# Editing an antibody against a Roseburia ISL3 family transposase

The target is an ISL3 family transposase from Roseburia, possibly a single domain of it: MCNCMDEVLEKMCGMENIEQVLPPIEVISERAYLEFTVKEKGKKRERKLPVLLSRCPFCGEPYDEKKKS

Starting antibody Fv (heavy chain H: and light chain L:, each numbered sequentially): VH: EVQLVESGGGLIQPGGSLRLSCAASGLTVSSYGMHWVRQAPGKGLEWVSVLYTNGNTNYADSVKGRFTISRNNSKNTLYLQMNSLRAEDTAIYYCARNRFFRLVSWGQGTLVTVSS VL: DIQMTQSPSSVSASVGDRVTITCRASQGILTQLAWYQQKPGKAPQLLIYAATNLQSGVPPRFSGSGSGTDFTLTITSLQPEDFASYYCQQALNGRSWTFGGGTKVEIK

Here is the predicted structure of the unmutated complex.
């Protein structure tokens, strides 16, 4: 498992204008995701739809399936 | 598999200096943010310092200017240099590994006693 | 800095009891809150992260809830091994890390 997302979070830590950071990491798998904004038929409000990535978007390394534990 | 072992604690007089070590195995210290956290006897946890992989550091206000966090990559070891020690610095000092701004691996701690 | 106010400071309980511990942040921290368990004489261990997610190997009787400023750790049926101290922790921006004052869960 690479540490690219931790390094991105560290970079944001150094940006003093950023007060809050929520990483786009799915908690159980620790995979990065992309978030799509969708408007569903018959709904007034948009919602966020996360799509898990199969590889780290920074280095391209495939995500390992996390061991059951 | 991940192990963090602190050492270098002991008895020191106020105004003295001490360097703590945290030897790591099962992880590469330079690949993760690393922390020191302390706990005074009978008290709660107090965050002390972080060293990030990019070299950025930060410190609790109570230790700024007196403590320095560092690492030696060839020895796979994290350090805490503590200068101008005070009685209120008396604590067990833990090192801990950062993942996504949470402390996932902890050592067992080393005791620092600052007393006349 | 973000202050973390944890309550109660101690609780006396029996095996089988439901225990609730609260943590309040002085400003919004989204879900960037972790809970740690510390057994006597041992280092702390991560219990819950991102406010609600159990660390691997943590029994399902533990649960976390909350977002923003108000967070809760619940043990639904206290077991002998759960008598320990519990700490919340925030690191919203990664620069300043703050623990709550702790809650000691003791046998009645």
């Amino acid at each position: 498992m690479c540490n690219c997302m931790d390094e991105v979070l560290e970079k944001m830590c150094g940006m003093e204008n950023i007060e809050q950071v929520l990483p786009p990491i799915e908690v159980i798998s620790e995979r990065a995701y992309l978030e799509f904004t969708v408007k569903e038929k018959g709904k007034k409000r948009e919602r966020k739809l996360p799509v898990l990535l199969s590889r780290c978007p920074f280095c391209g390394e495939p995500y390992d399936e996390k061991k059951k534990s | 598999e991940v192990q963090l072992v602190e050492s270098g604690g002991g008895l020191i007089q106020p105004g003295g200096s001490l360097r703590l070590s945290c030897a790591a195995s099962g992880l590469t210290v330079s690949s993760y943010g690393m922390h020191w956290v302390r706990q005074a006897p009978g008290k709660g946890l107090e965050w002390v310092s972080v060293l990030y992989t990019n070299g950025n550091t930060n410190y609790a206000d109570s230790v700024k200017g007196r403590f320095t966090i560092s690492r030696n990559n060839s020895k796979n070891t994290l350090y805490l240099q503590m200068n101008s020690l005070r009685a209120e610095d008396t604590a067990i000092y833990y090192c801990a590994r950062n993942r996504f701004f949470r402390l996932v691996s902890w050592g067992q701690g080393t005791l620092v006693t600052v007393s006349s | 800095d973000i202050q973390m106010t944890q309550s109660p400071s101690s609780v006396s309980a029996s095996v089988g009891d439901r225990v609730t511990i609260t943590c309040r942040a002085s400003q919004g921290i989204l879900t960037q809150l972790a809970w740690y368990q510390q057994k006597p004489g041992k280092a702390p261990q991560l219990l819950i992260y991102a406010a609600t997610n159990l660390q691997s190997g943590v029994p399902p009787r533990f649960s976390g809830s909350g977002s923003g400023t108000d967070f809760t750790l619940t043990i639904t049926s206290l077991q002998p091994e759960d008598f320990a101290s519990y700490y919340c922790q925030q690191a919203l921006n990664g620069r300043s890390w703050t623990f709550g004052g702790g809650t000691k869960v003791e046998i009645k």

None of these binders was made or tested; all structures and binding effects are predictions.

## Step 1: H:R99T

Does H:R99T increase, decrease or preserve predicted binding?

Result: Predicted binding decreases. H:R99, in CDR-H3, forms a salt bridge with target D6. Threonine is short and neutral, and the variant cannot be placed reliably, suggesting that this acidic patch needs a long, positive side chain.

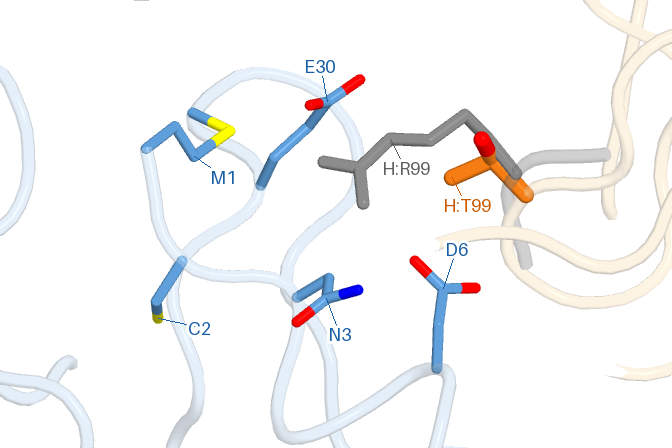
H:R99T near target D6 and E30, with the old side chain gray, the new one orange and target residues blue. Dashes in these pictures mark polar contacts in a single prediction; the description keeps to bonds found in a majority of the models.

## Step 2: H:T53S and L:L92S

Do H:T53S and L:L92S reduce predicted affinity?

Result: No, predicted affinity rises. In CDR-H2, H:S53 keeps threonine's hydrogen bonds to target E10. In CDR-L3, L:L92 only rests against target Q20, whereas serine hydrogen-bonds to it and pairs backbones with target V21, which H:F101 now also touches. A small polar residue may suit this exposed loop, but neither edit is tested alone. Both enter the parent sequence, the best design so far.

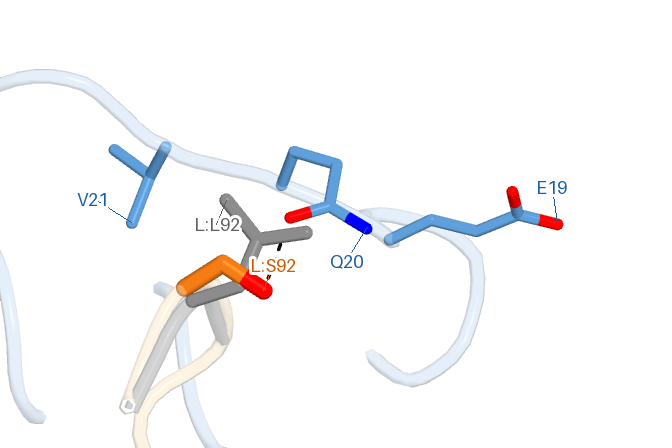
L:L92S beside target E19, Q20 and V21.

## Step 3: L:S56F

Could L:S56F cost the binder some of its modelled grip?

Result: No, the modelled grip stays about the same. Neither residue at this CDR-L2 position makes lasting contact with the target. The parent sequence stands.

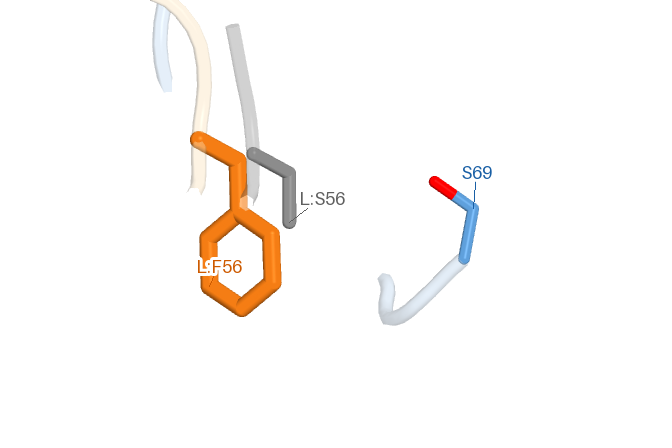
L:S56F with target S69.

## Step 4: H:Y52K

What does H:Y52K do to predicted affinity?

Result: It lowers predicted affinity sharply. H:Y52 lies against target E10 and C13; with lysine, no dependable complex emerges. The broad ring probably matters more than a charge complementary to target E10.

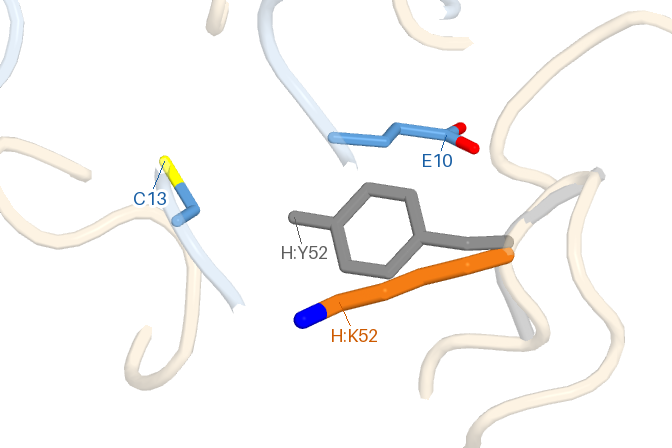
H:Y52K beside target E10 and C13.

## Step 5: L:T31I and L:R95L

Do L:T31I and L:R95L damage the modelled interface?

Result: Yes, predicted binding suffers. L:I31, in CDR-L1, firms up a marginal contact with target L22. In CDR-L3, however, leucine keeps only the packing against target C13, losing arginine's hydrogen bonds to the backbone of target C13, M15 and I18. That loss is the likelier cause, though the edits are not separated.

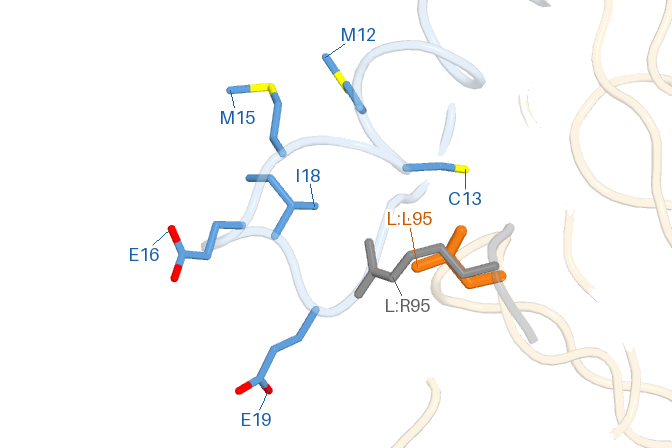
L:R95L near target C13, M15, E16 and I18.

## Step 6: H:N56Y

Is predicted binding increased, decreased or unchanged by H:N56Y?

Result: Essentially unchanged in the prediction. H:N56, in CDR-H2, has no regular partner. Tyrosine reaches target C13, but L:R95 loses its hydrogen bond to target M15, perhaps offsetting the gain. The edit is not kept.

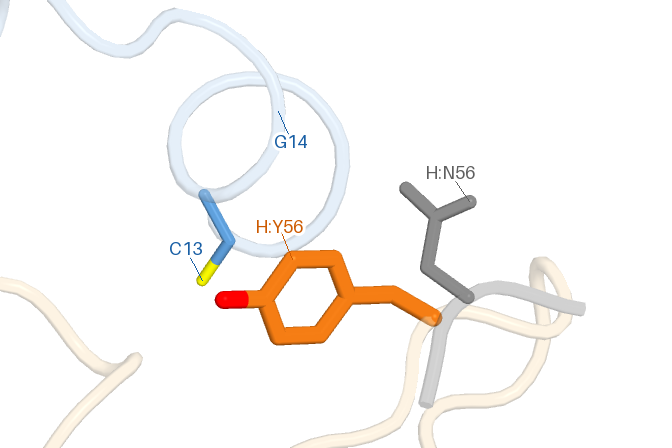
H:N56Y beside target C13 and G14.

## Step 7: H:G33Y

Does H:G33Y reduce predicted affinity?

Result: Yes, predicted affinity falls steeply. H:G33, in CDR-H1, just grazes target E10, and the tyrosine variant has no convincing binding position. There is probably no room for a ring against the target helix.

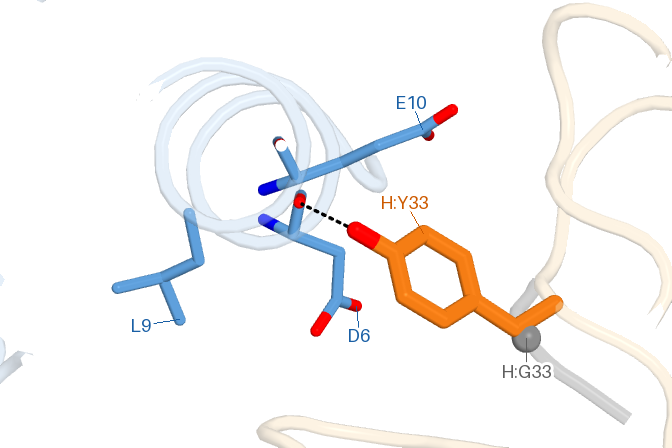
H:G33Y near target D6, L9 and E10.

## Step 8: L:Y49W and L:G94P

Could L:Y49W and L:G94P loosen the modelled grip?

Result: Yes, the modelled grip loosens greatly. Framework residue L:Y49 touches target V27 and hydrogen-bonds to its backbone; L:G94, in CDR-L3, skims target C13. The variant's placement is uncertain. Tryptophan's bulk, proline's rigid backbone or both could be responsible.

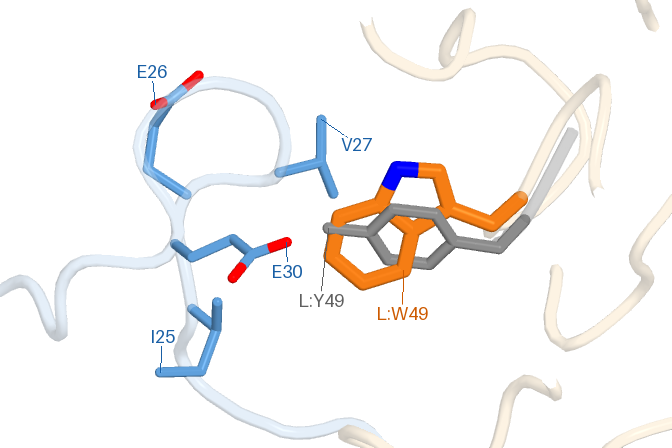
L:Y49W near target I25, E26, V27 and E30.

## Step 9: H:N56R

What does H:N56R do to predicted affinity?

Result: It leaves predicted affinity about level. Arginine reaches target C13 and G14, which asparagine does not. As with tyrosine, added contact here brings no evident benefit, and the parent sequence stands.

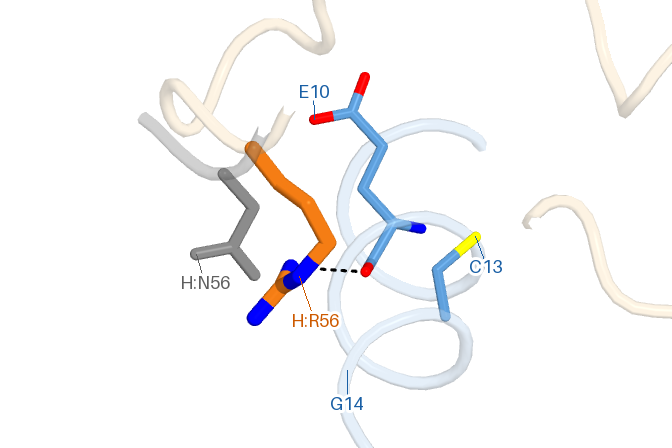
H:N56R near target E10, C13 and G14.

## Step 10: H:Y52E and H:S53A

Do H:Y52E and H:S53A harm the modelled interface?

Result: Yes, binding is expected to suffer. H:E52 loses contact with target C13 and puts a negative charge beside target E10, while H:A53 keeps only its backbone hydrogen bond to that glutamate. H:F100 and L:R95 also lose hydrogen bonds, despite new packing by H:Y32 and H:F101. Ring loss, repulsion and the missing hydroxyl may each contribute.

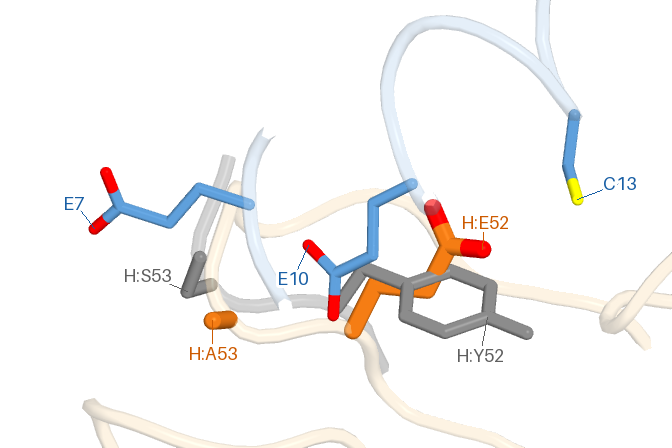
H:Y52E and H:S53A near target E7, E10 and C13.

## Step 11: H:S31L

Does H:S31L increase, decrease or preserve predicted binding?

Result: Predicted binding is preserved. This CDR-H1 residue hydrogen-bonds to target N3 through its backbone, which leucine does equally well. The edit is not kept.

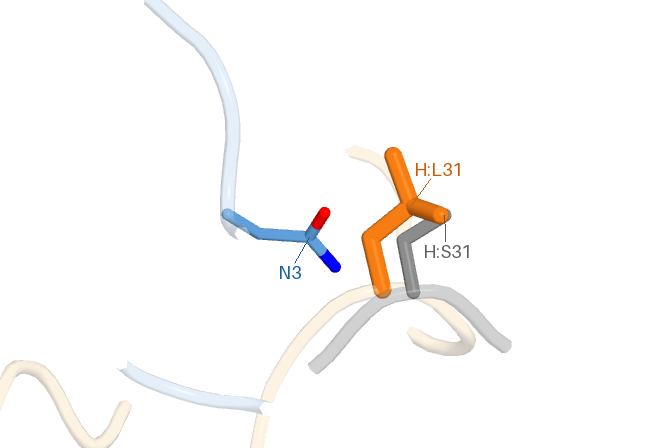
H:S31L beside target N3.

## Step 12: H:R99H and L:G94Y

Do H:R99H and L:G94Y reduce predicted affinity?

Result: Yes, predicted affinity drops greatly, and no reliable complex forms in the model. Histidine, shorter and mostly neutral, is a poor substitute in the salt bridge to target D6. Tyrosine may also crowd target C13, which glycine only brushes. Their shares cannot be separated.

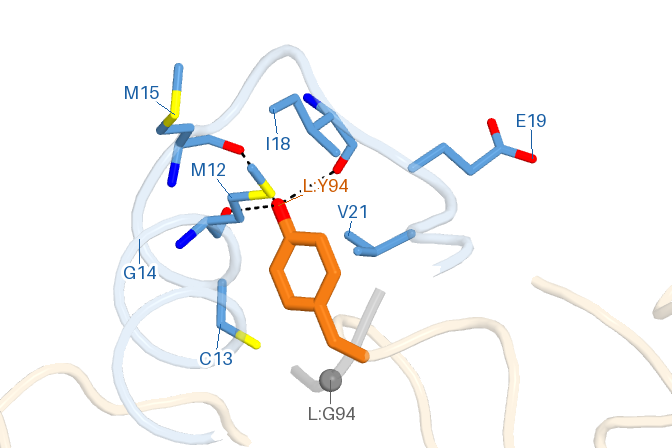
L:G94Y near target M12, C13, G14 and V21.

## Step 13: H:Y32F

Could H:Y32F cost some modelled grip?

Result: No, the modelled grip stays much as before. Both rings rest against target N3, so the hydroxyl of this CDR-H1 tyrosine appears dispensable. The parent sequence stands.

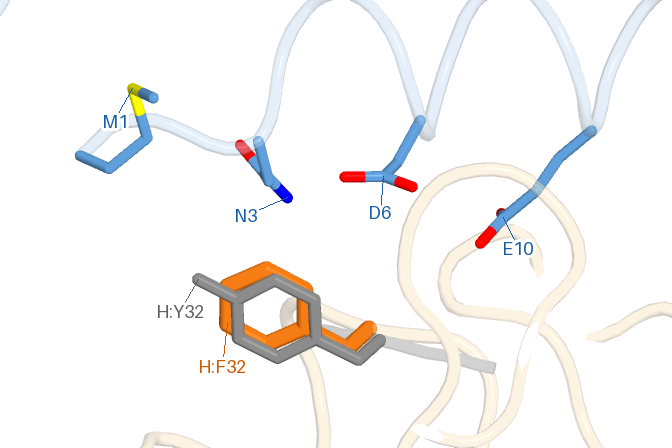
H:Y32F near target M1, N3, D6 and E10.

## Step 14: L:G28R

What does L:G28R do to predicted affinity?

Result: It raises predicted affinity and joins the parent sequence. Position L:28 keeps its backbone hydrogen bond to target Q20. Nearby, L:L30 gains one to the same residue and nestles against target V21 and L22, while L:Q32 loses its bond to target V21. The arginine side chain finds no partner, so the benefit may come from a reseated CDR-L1.

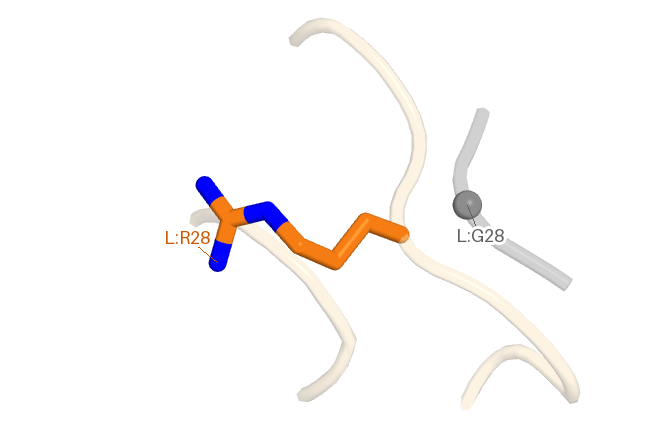
L:G28R, with no target residue close enough to be drawn.

## Step 15: L:G94N

Does L:G94N damage the modelled interface?

Result: Yes, predicted binding suffers. Asparagine presses against target C13, and H:F101 gains contacts, but H:Y52 and L:R95 lose their packing there. L:R95 also loses its hydrogen bond to target M15. Glycine probably leaves room for more useful neighbours.

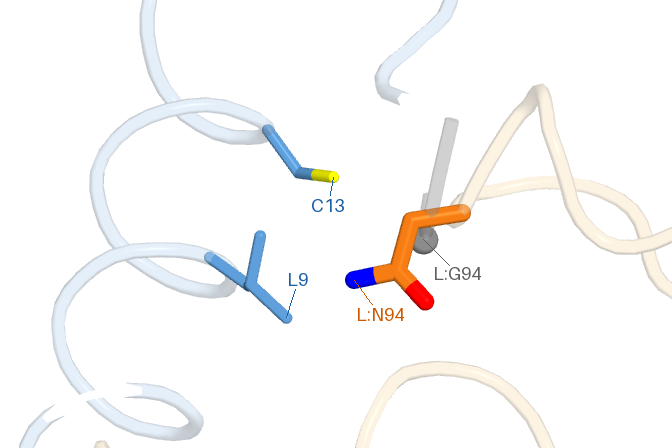
L:G94N near target L9 and C13.

## Step 16: L:Y49L

Is predicted binding increased, decreased or unchanged by L:Y49L?

Result: Increased in the prediction, so the edit joins the parent sequence. Tyrosine here touches target V27 and I28 and hydrogen-bonds to the latter's backbone; leucine touches only V27. Yet H:R99 gains contacts with target C2 and E30, and H:F101 with target C13, although H:F100 leaves target L9. The smaller hydrophobic side chain may let CDR-H3 settle better.

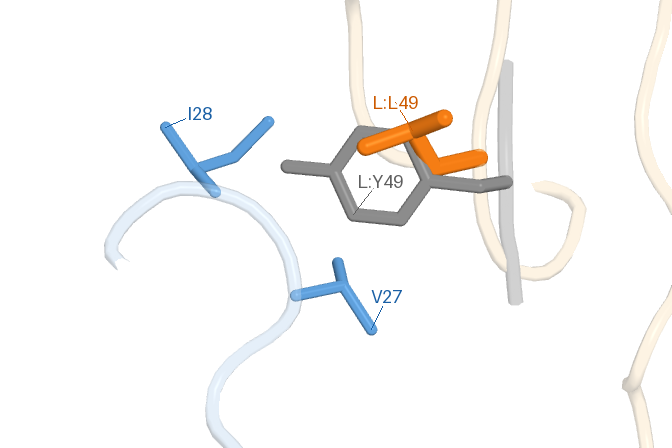
L:Y49L beside target V27 and I28.

## Step 17: L:Q32W and L:G94N

Do L:Q32W and L:G94N reduce predicted affinity?

Result: Yes, predicted affinity decreases. L:W32 extends glutamine's contact with target L22 to P23, and L:N94 again meets target C13. H:R102 gains a salt bridge to target E30, but backbone bonds from L:S92 to target V21 and H:R99 to target C2 disappear. L:G94N is unfavorable alone, so tryptophan's own effect remains unclear.

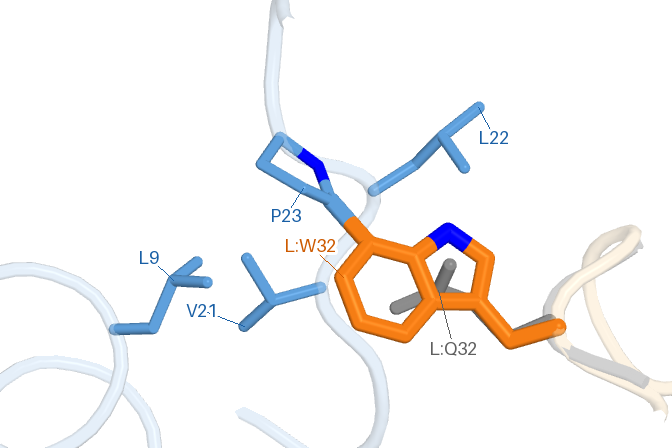
L:Q32W near target L9, V21, L22 and P23.

## Step 18: H:R99K

Could H:R99K loosen the modelled grip?

Result: No, the modelled grip holds about steady. Arginine now bridges target D6 and E30 and hydrogen-bonds to the backbone of target C2. Lysine keeps only the E30 salt bridge, suggesting that a long, positive side chain is the main requirement. The parent sequence keeps arginine.

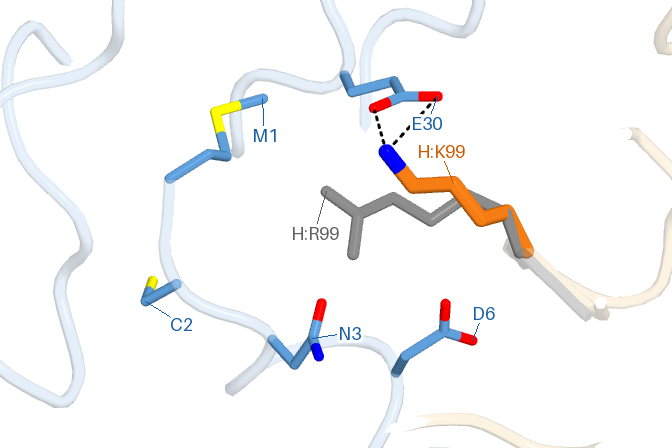
H:R99K near target C2, D6 and E30.

## The best design

The best design carries H:T53S, L:L92S, L:G28R and L:Y49L. It is predicted to bind far better than the start, with moderate confidence in the modelled interface.

Final sequence: VH: EVQLVESGGGLIQPGGSLRLSCAASGLTVSSYGMHWVRQAPGKGLEWVSVLYSNGNTNYADSVKGRFTISRNNSKNTLYLQMNSLRAEDTAIYYCARNRFFRLVSWGQGTLVTVSS VL: DIQMTQSPSSVSASVGDRVTITCRASQRILTQLAWYQQKPGKAPQLLILAATNLQSGVPPRFSGSGSGTDFTLTITSLQPEDFASYYCQQASNGRSWTFGGGTKVEIK

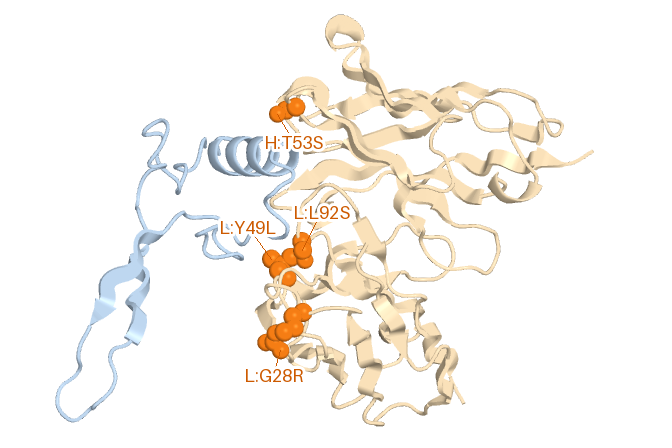
The final complex, with the target pale blue, the binder pale orange and side chains that differ from the start as orange spheres.

## What this target wants

The predictions favor arginine or lysine at H:99, facing target D6 and E30, with H:F100 and H:F101 covering the nearby hydrophobic surface. Around target E10 and C13, they favor tyrosine at H:52, a small hydroxyl at H:53 and arginine at L:95 to bond with the target backbone, though the last two rest on paired edits.

Along target Q20 to V27, the favored design has serine at L:92, arginine at L:28, leucine at L:30 and leucine rather than tyrosine at L:49. The substitutions tried at H:31, H:32, H:56 and L:56 make little predicted difference.

The predictions argue against a charged replacement for H:Y52, a shorter, neutral residue at H:99, and added bulk at H:G33 or L:G94. A new contact is a poor bargain when it displaces those of its neighbours.